Biochemist: This site mixes charged side chains on helices with loops whose backbone needs hydrogen-bond partners. How does an antibody pay for stripping water from so polar a surface? The target is 4a-hydroxytetrahydrobiopterin dehydratase from a Gammaproteobacteria bacterium.

Target sequence: MGNVEQGIRERLARELPQWSLEQDHLRRHYATGGWRTSMLLANGISHLAELAWHHPDLEVSWGGVVVRLRTHSENAITDKDFELAAMIEQSATWRPAEGSSLEGAPRQGQWRYLDEA

Starting antibody Fv: VH: DVQLQESGPSLVKPSQTLSLTCSVTGDSTKYYYRSWIRKFPGNRLEYMGYVMYSGLTYYNPSLKSRISITRDTSKNQYYLDLNSVTTEDTATYYCANGALDYWGQGTLVTVSA VL: DIVLTQSPATLSVTPGNSVSLSCRASQSVSDDLHWYQQKSHESPRLLIKYVSTRESGIPSRFRGRGRGTRFRLSINSVETEDFGMYFCQQYSNGLYTFGGGTKLEIK

Predicted structure:
Amino acid sequence: MGNVEQGIRERLARELPQWSLEQDHLRRHYATGGWRTSMLLANGISHLAELAWHHPDLEVSWGGVVVRLRTHSENAITDKDFELAAMIEQSATWRPAEGSSLEGAPRQGQWRYLDEA
Amino acid sequence: DVQLQESGPSLVKPSQTLSLTCSVTGDSTKYYYRSWIRKFPGNRLEYMGYVMYSGLTYYNPSLKSRISITRDTSKNQYYLDLNSVTTEDTATYYCANGALDYWGQGTLVTVSA
Amino acid sequence: DIVLTQSPATLSVTPGNSVSLSCRASQSVSDDLHWYQQKSHESPRLLIKYVSTRESGIPSRFRGRGRGTRFRLSINSVETEDFGMYFCQQYSNGLYTFGGGTKLEIK
């Protein structure tokens, strides 16, 4: 394992435990309960990508969304990829804090946002 | 410098809920998640699970029916609740950062009548 | 699930001598194998990450090697501060698993 790859894996283990290094991209799979949620998630990711002006590759299907990040202009994984990955993760998996008046999305059933791991 | 400190009761009765707090200072934004680990009297370590800053959790399958890990980002505190404890849950409990590179001091919790 | 088996359970050594601790994985963990030290009344401390990379501040007498399923931690010329517990640990598929530990004690 090269020093650059080891550094990426260390940062993922520290910051983004659900993300992996795959084919020289940061990769994340969000499992959803169907097309409606997959499209909602893809639109949310699109929104963040436009605000950040850094764009992932997305694979949208009935079962979920796969996000892949790389900085093509530098032919490498850069801080931009990690920063956008963190924004996506915080948004997609966000739940209310302990004691909040917000209940958060249902964890089970047809209205759940993401499938539990 | 990152500092983690566990706090909570040192004695819990069987069938009750074990509740601990991890207070983090020195670096509240560089690490997106905190882990709980415990060490049993025979020196065996068990990874219990984590909670991300966002609220996403992961739990060791062996504990999934009894464990809850939560957080309060305004206090930079992370909480462990372990329900229905038995004497086999007697252990030293640690909180730690991401890749387990920074650990708290640990707190011994004894489960006995 | 991946099981990490450490041997020996206890290793007695005279300071100044060298030792080697073994960790075996039930299936390949590639290079995701790490070593921790825990002295009495202290928290675990990361020594070696990714098989052979020493954490900052760890003396060069600590050396790791191995690949796949078989790994070793060597300590050349053991010093009195080295006595304590040593754990191997892996991270794969979102799971952290620890070995049962090797106790390094004075002979």
């Amino acid at each position: 394992m090269g020093n650059v790859e080891q550094g990426i894996r260390e940062r993922l283990a520290r910051e983004l435990p659900q993300w992996s290094l795959e084919q020289d991209h940061l990769r994340r799979h969000y499992a959803t309960g169907g097309w409606r949620t997959s499209m909602l998630l893809a639109n949310g990711i699109s929104h963040l990508a436009e605000l950040a002006w850094h764009h992932p590759d997305l694979e949208v299907s009935w079962g979920g969304v796969v996000v892949r990040l790389r900085t093509h202009s530098e032919n490498a994984i850069t801080d931009k990829d990690f920063e956008l990955a963190a924004m996506i993760e915080q948004s997609a998996t966000w739940r209310p804090a302990e004691g909040s008046s917000l209940e958060g999305a249902p964890r089970q059933g047809q209205w759940r946002y993401l499938d539990e791991a | 410098d990152v500092q983690l400190q566990e706090s909570g009761p040192s004695l819990v009765k069987p069938s009750q809920t074990l509740s601990l707090t991890c207070s983090v200072t020195g670096d509240s934004t560089k690490y997106y998640y905190r882990s709980w680990i415990r060490k049993f009297p025979g020196n065996r370590l068990e990874y219990m699970g984590y909670v991300m800053y966002s609220g996403l959790t992961y739990y060791n399958p062996s504990l999934k029916s009894r464990i809850s890990i939560t957080r309060d980002t305004s206090k930079n505190q992370y909480y462990l609740d372990l329900n229905s404890v038995t004497t086999e849950d007697t252990a030293t409990y640690y909180c730690a950062n991401g890749a387990l590179d920074y650990w708290g001091q640990g707190t011994l919790v004894t489960v006995s009548a | 699930d991946i099981v990490l088996t450490q041997s020996p359970a206890t290793l007695s050594v005279t300071p100044g001598n060298s030792v080697s601790l073994s960790c075996r994985a039930s299936q390949s963990v590639s290079d995701d194998l790490h070593w921790y030290q825990q002295k009495s009344h202290e928290s675990p401390r990361l020594l070696i990450k990714y098989v052979s990379t020493r954490e900052s501040g760890i003396p060069s007498r600590f050396r790791g090697r191995g690949r796949g399923t078989r790994f070793r931690l060597s300590i050349n010329s053991v010093e009195t501060e080295d006595f304590g517990m040593y754990f191997c640990q892996q991270y794969s598929n979102g799971l952290y698993t620890f070995g049962g530990g090797t106790k390094l004690e004075i002979k």

Structural biologist: All structures and binding changes here are a computational model's predictions, not observations. Numbering is sequential along each chain. HC and LC mark the antibody's heavy and light chains, and residues without a chain label are the target's.

At the start, HC Tyr33 lies against Ala13, Arg14 and Pro17, while CDR-H2 reaches Gln90, Thr93 and Arg95. LC Tyr50 covers Met1, Gln6, Arg9 and Glu10, and LC Lys49 forms a salt bridge with Glu10.

Biochemist: The first trial swaps HC Lys30 to Arg in CDR-H1 and HC Leu56 to Ile in CDR-H2. What happens?

Structural biologist: The variant is predicted to bind much more weakly, with no reliable pose. HC Lys30 has no stable contact beforehand, whereas HC Leu56 rests on Gln18 and Thr93. Isoleucine branches nearer the backbone and might fit poorly, but the two swaps can't be separated.

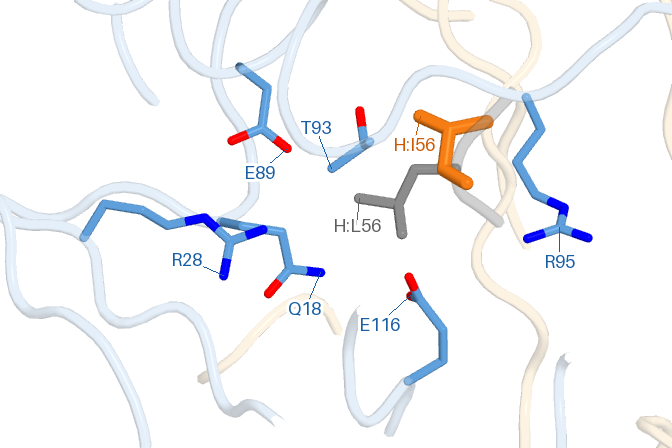
HC Leu56 to Ile near Gln18 and Thr93, with the old side chain gray, the new one orange and target residues blue. Only one of the repeated predictions is pictured each time, with dashes for its possible hydrogen bonds; the text goes by what most predictions agree on, which may be fewer bonds.

Biochemist: What about LC Asn93 to Leu, in CDR-L3?

Structural biologist: That is predicted to bind more tightly and becomes the current lead. The asparagine has no lasting partner, but leucine packs against Ser20, probably burying surface without needing hydrogen bonds of its own. Elsewhere, LC Asp32 gains a salt bridge to Arg9, and LC Tyr91 and the HC Ala99 backbone engage Ala13, though HC Leu56 leaves Gln18.

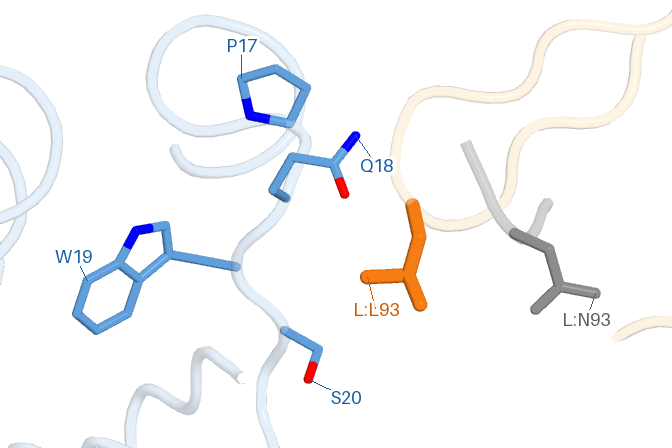
LC Asn93 to Leu, with Pro17, Gln18, Trp19 and Ser20.

Biochemist: And HC Tyr50 to Lys, in CDR-H2?

Structural biologist: It is predicted to bind far worse, and the model can't place it confidently. The tyrosine packs on Pro17 and hydrogen-bonds to Gln18. Aromatic faces suit proline rings, and a flexible, charged lysine is presumably a poor substitute.

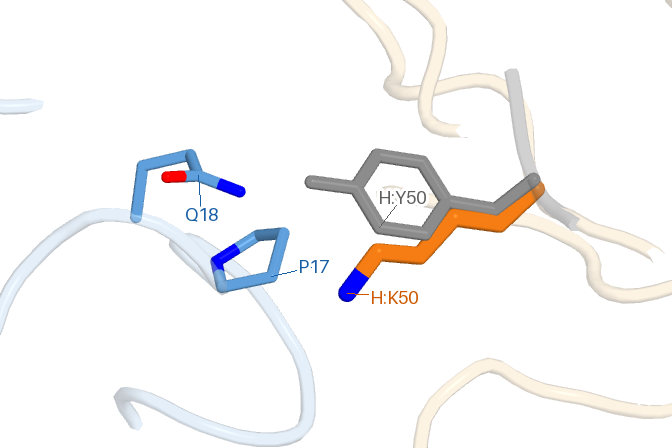
HC Tyr50 to Lys, overlaid on the earlier pose beside Pro17 and Gln18.

Biochemist: Suppose we combine HC Tyr32 to Gly, LC Asp32 to Ser and LC Leu93 to Glu.

Structural biologist: Predicted binding is much weaker, and the pose is uncertain. HC Tyr32 only grazes Arg14, but the LC swaps remove the charge that pairs with Arg9 and the leucine that covers Ser20. Any of these changes could contribute.

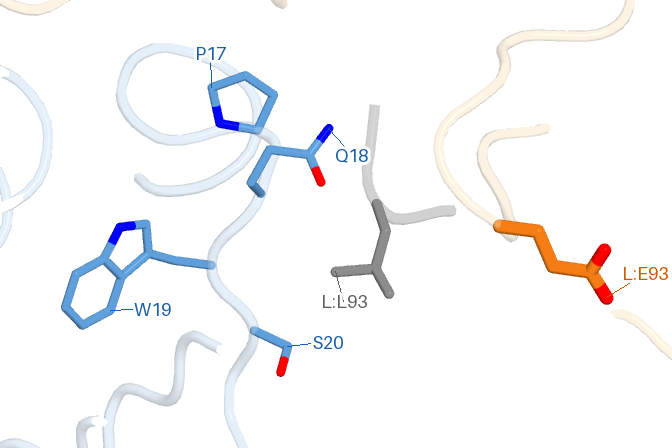
LC Leu93 to Glu, overlaid on the earlier pose near Gln18 and Ser20.

Biochemist: How about HC Tyr33 to Arg with HC Tyr53 to Leu?

Structural biologist: This pair is predicted to bind far more weakly, without a trustworthy pose. In the current lead, HC Tyr33 hydrogen-bonds to the Ala13 backbone and packs on Ala13, Arg14, Glu15 and Pro17, while HC Tyr53 lies on Gln90. Both rings go at once, so neither can be singled out.

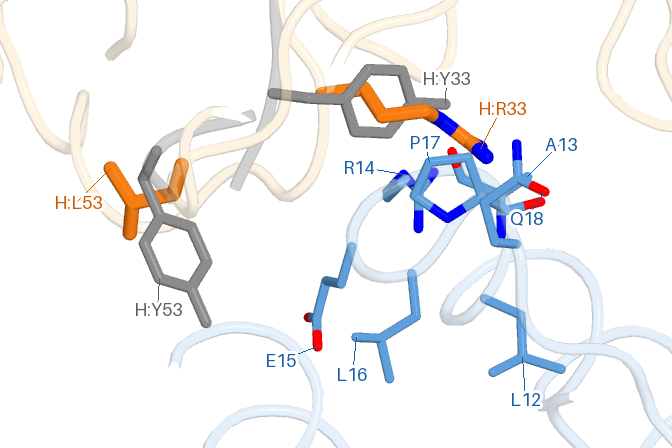
HC Tyr33 to Arg and HC Tyr53 to Leu, overlaid on the earlier pose by Ala13, Arg14 and Pro17.

Biochemist: Then HC Tyr33 to Asp, together with HC Leu56 to Arg?

Structural biologist: The prediction is much worse binding, again with no dependable pose. Aspartate seems too short to replace the ring, and it brings negative charge near Glu15. The leucine against Thr93 also changes, which clouds the cause.

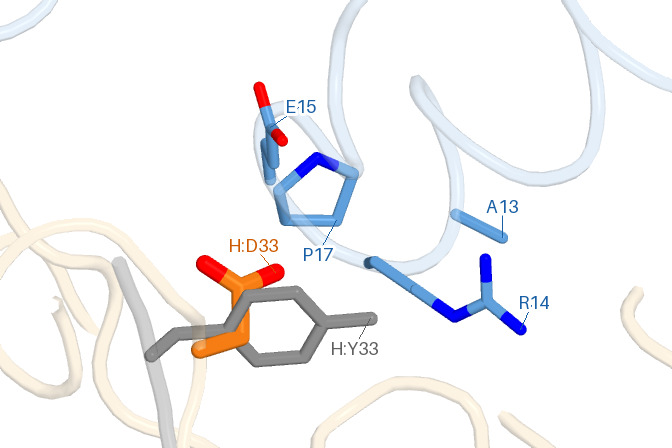
HC Tyr33 to Asp, overlaid on the earlier pose by Ala13, Arg14, Glu15 and Pro17.

Biochemist: What comes of HC Tyr31 to Trp, HC Ser54 to Leu and HC Leu56 to Asn?

Structural biologist: Together they are predicted to bind worse. HC Trp31 packs on Ala86 where tyrosine just brushed Arg14, and HC Asn56 adds a hydrogen bond to Thr93. However, HC Leu54 keeps only the serine's packing on Gln90, losing its bond to Thr93 and its backbone pairing with Arg95. Those losses may outweigh the gains, though no swap is isolated.

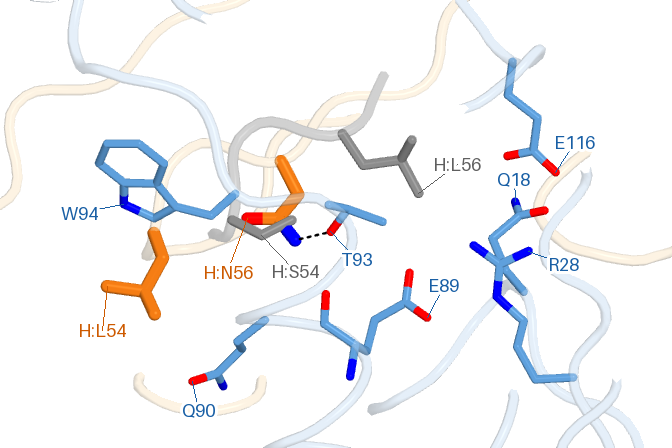
HC Ser54 to Leu and HC Leu56 to Asn, near Gln90 and Thr93.

Biochemist: Take HC Tyr32 to Lys with HC Tyr58 to Leu.

Structural biologist: The variant is predicted to bind better, and both swaps enter the current lead. Where the tyrosine skimmed Arg14, HC Lys32 makes a backbone-to-backbone hydrogen bond with it and packs on Glu15. Positive charge plausibly suits that acidic neighbor, although no salt bridge appears. HC Leu58 lightly touches Gln18, where tyrosine had no steady partner. HC Tyr31 also settles against Arg14, and the LC Leu93 backbone bonds to Gln18. The credit belongs to the pair.

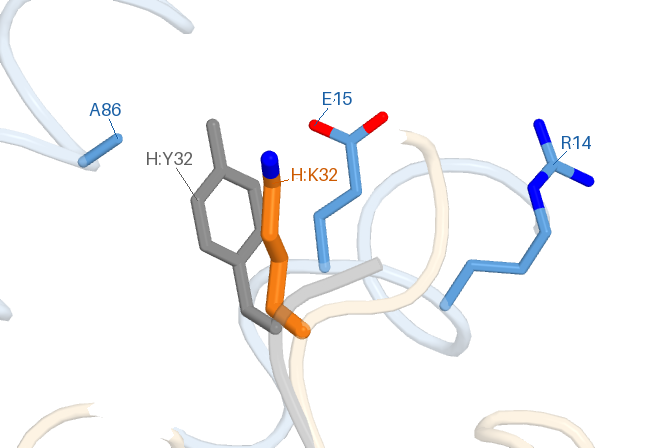
HC Tyr32 to Lys, with Arg14, Glu15 and Ala86.

Biochemist: What does LC Tyr91 to Leu do in CDR-L3?

Structural biologist: It is predicted to bind much more weakly. The tyrosine packs on Ala13 and hydrogen-bonds to the Pro17 backbone, whereas leucine hardly reaches Ala13 and has no hydroxyl. The backbone bond between LC Gly94 and Pro17 goes too, suggesting that the ring helps position the loop.

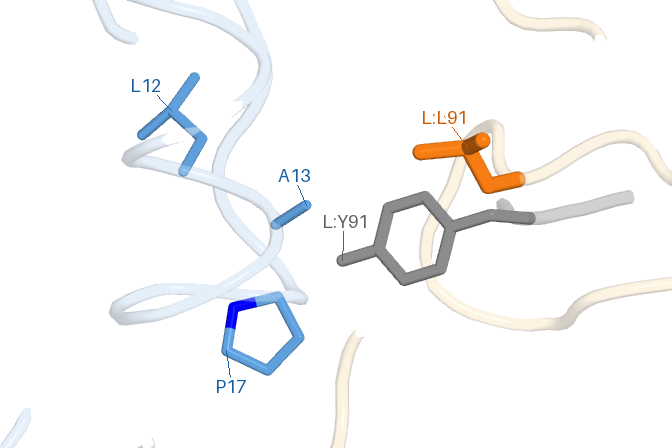
LC Tyr91 to Leu, with Leu12, Ala13 and Pro17.

Biochemist: And HC Tyr33 to Ile by itself?

Structural biologist: Predicted binding is far worse, and the pose shifts. HC Ile33 ends up against Thr78, its backbone bonding to Glu74, instead of at Ala13, Arg14 and Pro17. HC Tyr50 also loses its bond to Gln18, and HC Ala99 leaves Ala13. This lone swap suggests that the tyrosine anchors the arrangement in a way that hydrophobic bulk can't.

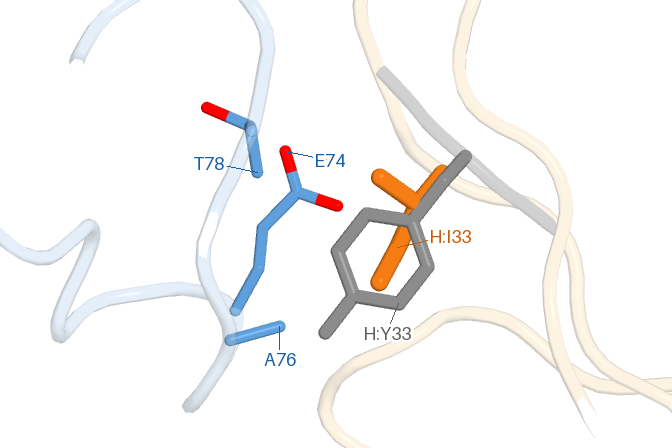
HC Tyr33 to Ile near Glu74, Ala76 and Thr78, with the old binder overlaid on the new pose.

Biochemist: How does LC Tyr91 to Asn fare?

Structural biologist: It is predicted to bind worse. Like leucine, asparagine barely meets Ala13 and misses the Pro17 bond. The backbone bonds from LC Leu93 to Gln18 and LC Gly94 to Pro17 also disappear. With polar and nonpolar replacements both falling short, the position seems to need tyrosine's reach as well as its hydroxyl.

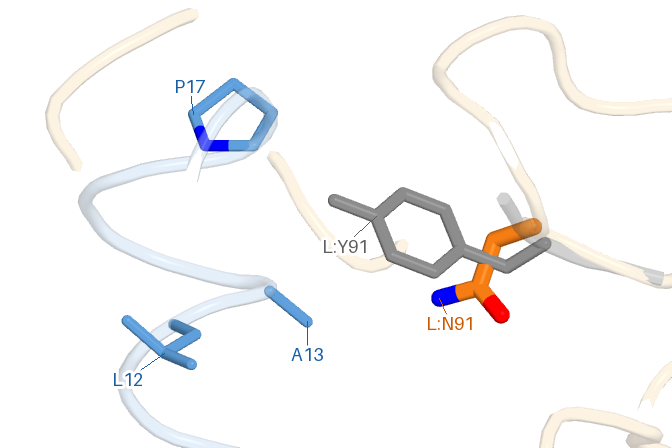
LC Tyr91 to Asn, with Leu12, Ala13 and Pro17.

Biochemist: Now LC Asp31 to Asn in CDR-L1, plus LC Ser92 to Asn in CDR-L3?

Structural biologist: The model predicts much weaker binding and finds no convincing pose. LC Asp31 packs on Met1 beforehand, and LC Ser92 has no stable contact, so the contacts don't explain so large a drop.

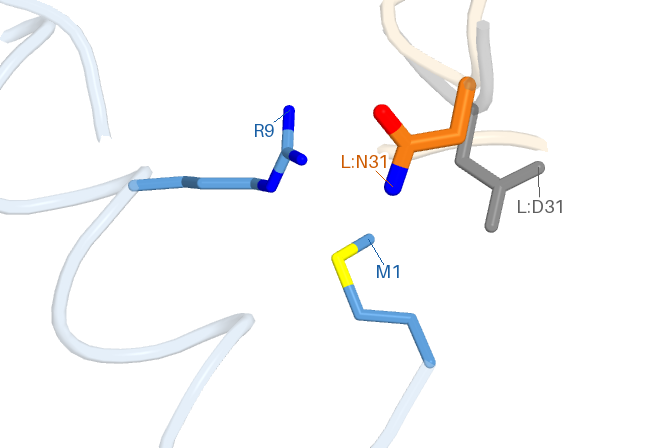
LC Asp31 to Asn, overlaid on the earlier pose near Met1 and Arg9.

Biochemist: What if those same two swaps come with HC Thr29 to Ser?

Structural biologist: Then the variant is predicted to bind about as well as the current lead, which stays. LC Asn31 still packs on Met1, and neither HC position 29 nor LC position 92 holds a contact before or after. Nothing at the interface accounts for the recovery, so the previous result deserves caution.

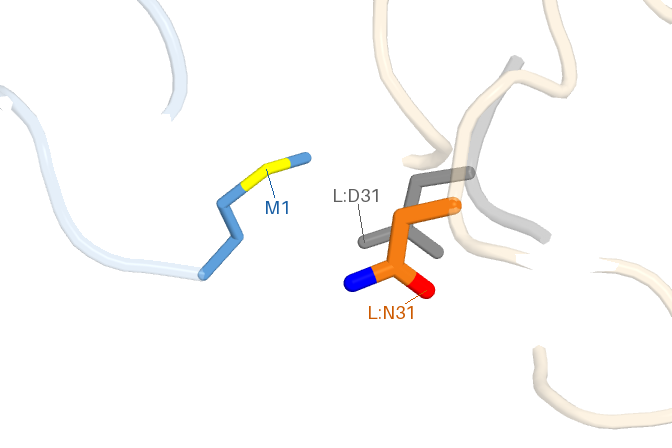
LC Asp31 to Asn, beside Met1.

Biochemist: What about LC Gly94 to Glu, in CDR-L3?

Structural biologist: That is predicted to bind far more weakly. Glycine pairs its backbone with Pro17, while glutamate finds no steady partner. LC Asp32 loses Arg9, LC Tyr91 loses Ala13, and LC Leu93 loses its bond to Gln18. The loop's close approach may depend on glycine's small size or backbone freedom.

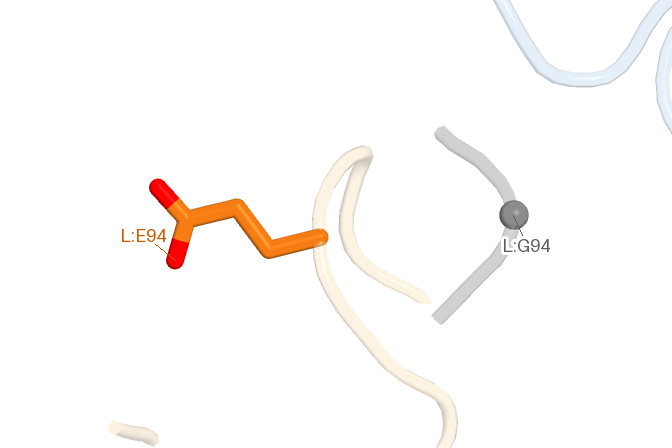
LC Gly94 to Glu, with the old binder overlaid on the new pose and no target residue near enough to draw.

Biochemist: Consider HC Gly55 to Asn, HC Leu56 to Gly and LC Leu95 to Met.

Structural biologist: This set is predicted to bind more tightly, and all three join the current lead. HC Asn55 packs on Arg95 and hydrogen-bonds to its backbone, where glycine had no lasting contact. HC Gly56 gives up the leucine's packing on Thr93 and Glu116, only grazing Thr93, but may let the turn adjust. LC position 95 has no steady contact either way. HC Leu58 now packs on Gln18 and LC Ser30 bonds to Arg9, while HC Tyr50 and LC Leu93 lose their bonds to Gln18. The asparagine is an appealing explanation, but it isn't tested alone.

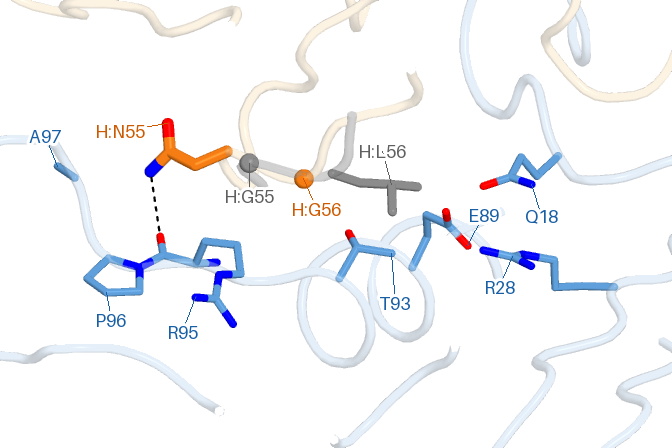
HC Gly55 to Asn and HC Leu56 to Gly, near Thr93, Arg95 and Pro96.

Biochemist: And HC Ser54 to Asn?

Structural biologist: Predicted binding is essentially unchanged, so the serine stays. Asparagine keeps the contacts with Gln90, Thr93 and Arg95, adds bonds to the Glu89 and Gln90 backbones, and packs on Trp94. Meanwhile HC Met52 leaves Glu89 and LC Ser30 loses Arg9, so gains and losses may cancel.

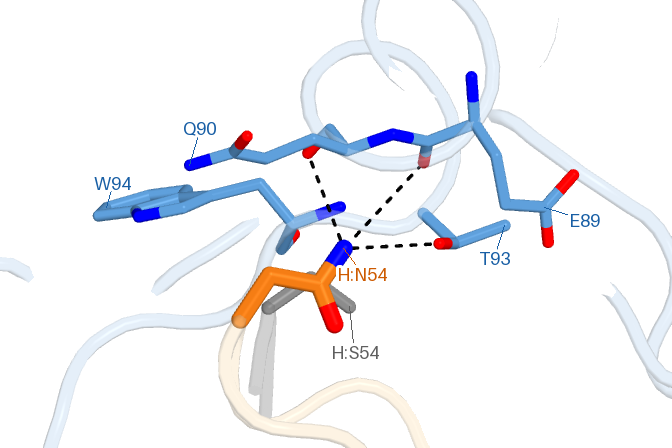
HC Ser54 to Asn, with Glu89, Gln90, Thr93 and Trp94.

Biochemist: What happens with HC Gly56 to Arg?

Structural biologist: It is predicted to bind more weakly. Arginine packs on Thr93, which glycine scarcely touches, and forms a salt bridge with Glu116. But HC Met52 loses Glu89, HC Leu58 loses its packing on Gln18, and LC Ser30 loses Arg9. An exposed salt bridge often earns little, perhaps too little to offset those changes.

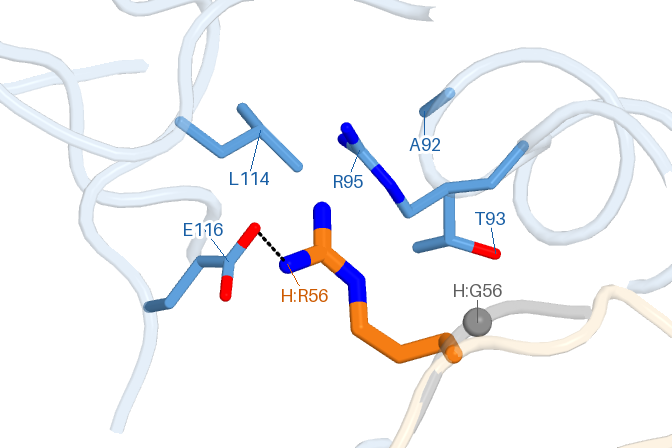
HC Gly56 to Arg, with Thr93, Arg95 and Glu116.

Biochemist: How about HC Gly56 to Leu, LC Thr53 to Val and LC Gly94 to Arg?

Structural biologist: The combination is predicted to bind much worse. HC Leu56 regains packing on Thr93, but LC Val53 only packs on Gln6, where threonine made a hydrogen bond. LC Arg94 trades glycine's backbone pairing with Pro17 for packing and a hydrogen bond at Gln18. The contacts that the previous variant lost are missing here too. The result fits a need for LC Gly94, without isolating it.

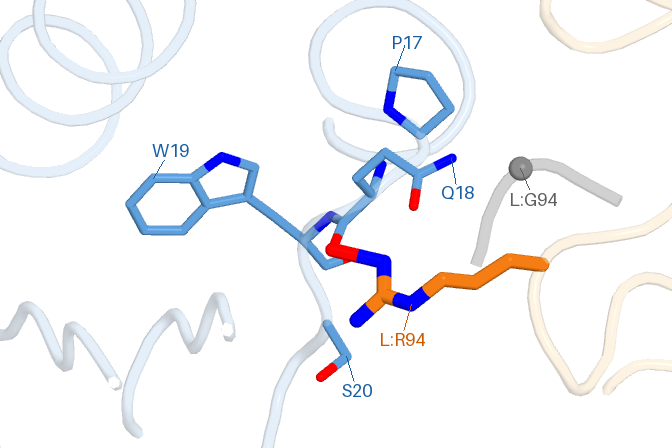
LC Gly94 to Arg, with Pro17, Gln18, Trp19 and Ser20.

Biochemist: Which design comes out best overall?

Structural biologist: The one carrying HC Lys32, Asn55, Gly56 and Leu58 with LC Leu93 and Met95. It is predicted to bind far more tightly than the start, with a confidently modelled interface.

Its sequence: VH: DVQLQESGPSLVKPSQTLSLTCSVTGDSTKYKYRSWIRKFPGNRLEYMGYVMYSNGTLYNPSLKSRISITRDTSKNQYYLDLNSVTTEDTATYYCANGALDYWGQGTLVTVSA VL: DIVLTQSPATLSVTPGNSVSLSCRASQSVSDDLHWYQQKSHESPRLLIKYVSTRESGIPSRFRGRGRGTRFRLSINSVETEDFGMYFCQQYSLGMYTFGGGTKLEIK

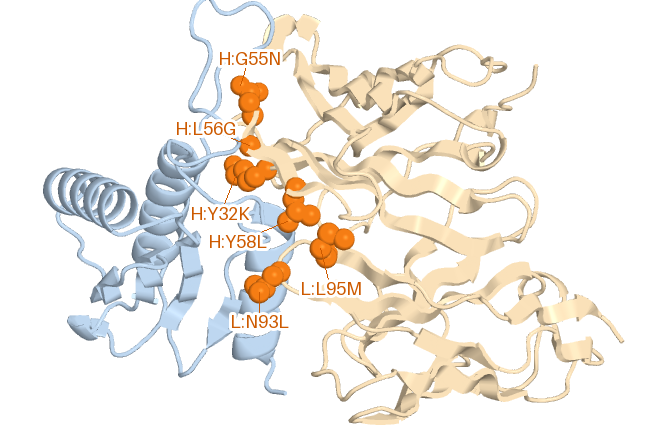
The final complex, with the target pale blue, the binder pale orange and side chains that differ from the start as orange spheres.

Biochemist: So what does this target want from a binder?

Structural biologist: The predictions favor tyrosines around Ala13 and Pro17: HC Tyr33 and LC Tyr91, which combine packing with hydrogen bonds to the target's backbone, and HC Tyr50 against the proline. They also favor LC Gly94, pairing its backbone with Pro17, and a leucine at LC position 93 near Gln18 and Ser20.

Along Gln90 to Arg95, small polar side chains fit: serine or asparagine at HC position 54 and, on the evidence of a combined swap, HC Asn55 followed by HC Gly56. HC Lys32 by Glu15 and HC Leu58 on Gln18 are supported as a pair. The best model also matches charges, with LC Asp32 at Arg9 and LC Lys49 at Glu10.

The predictions argue against replacing those tyrosines with aliphatic, short polar or charged residues, and against long charged side chains at LC position 94 or HC position 56. A new contact is worth little if it displaces others.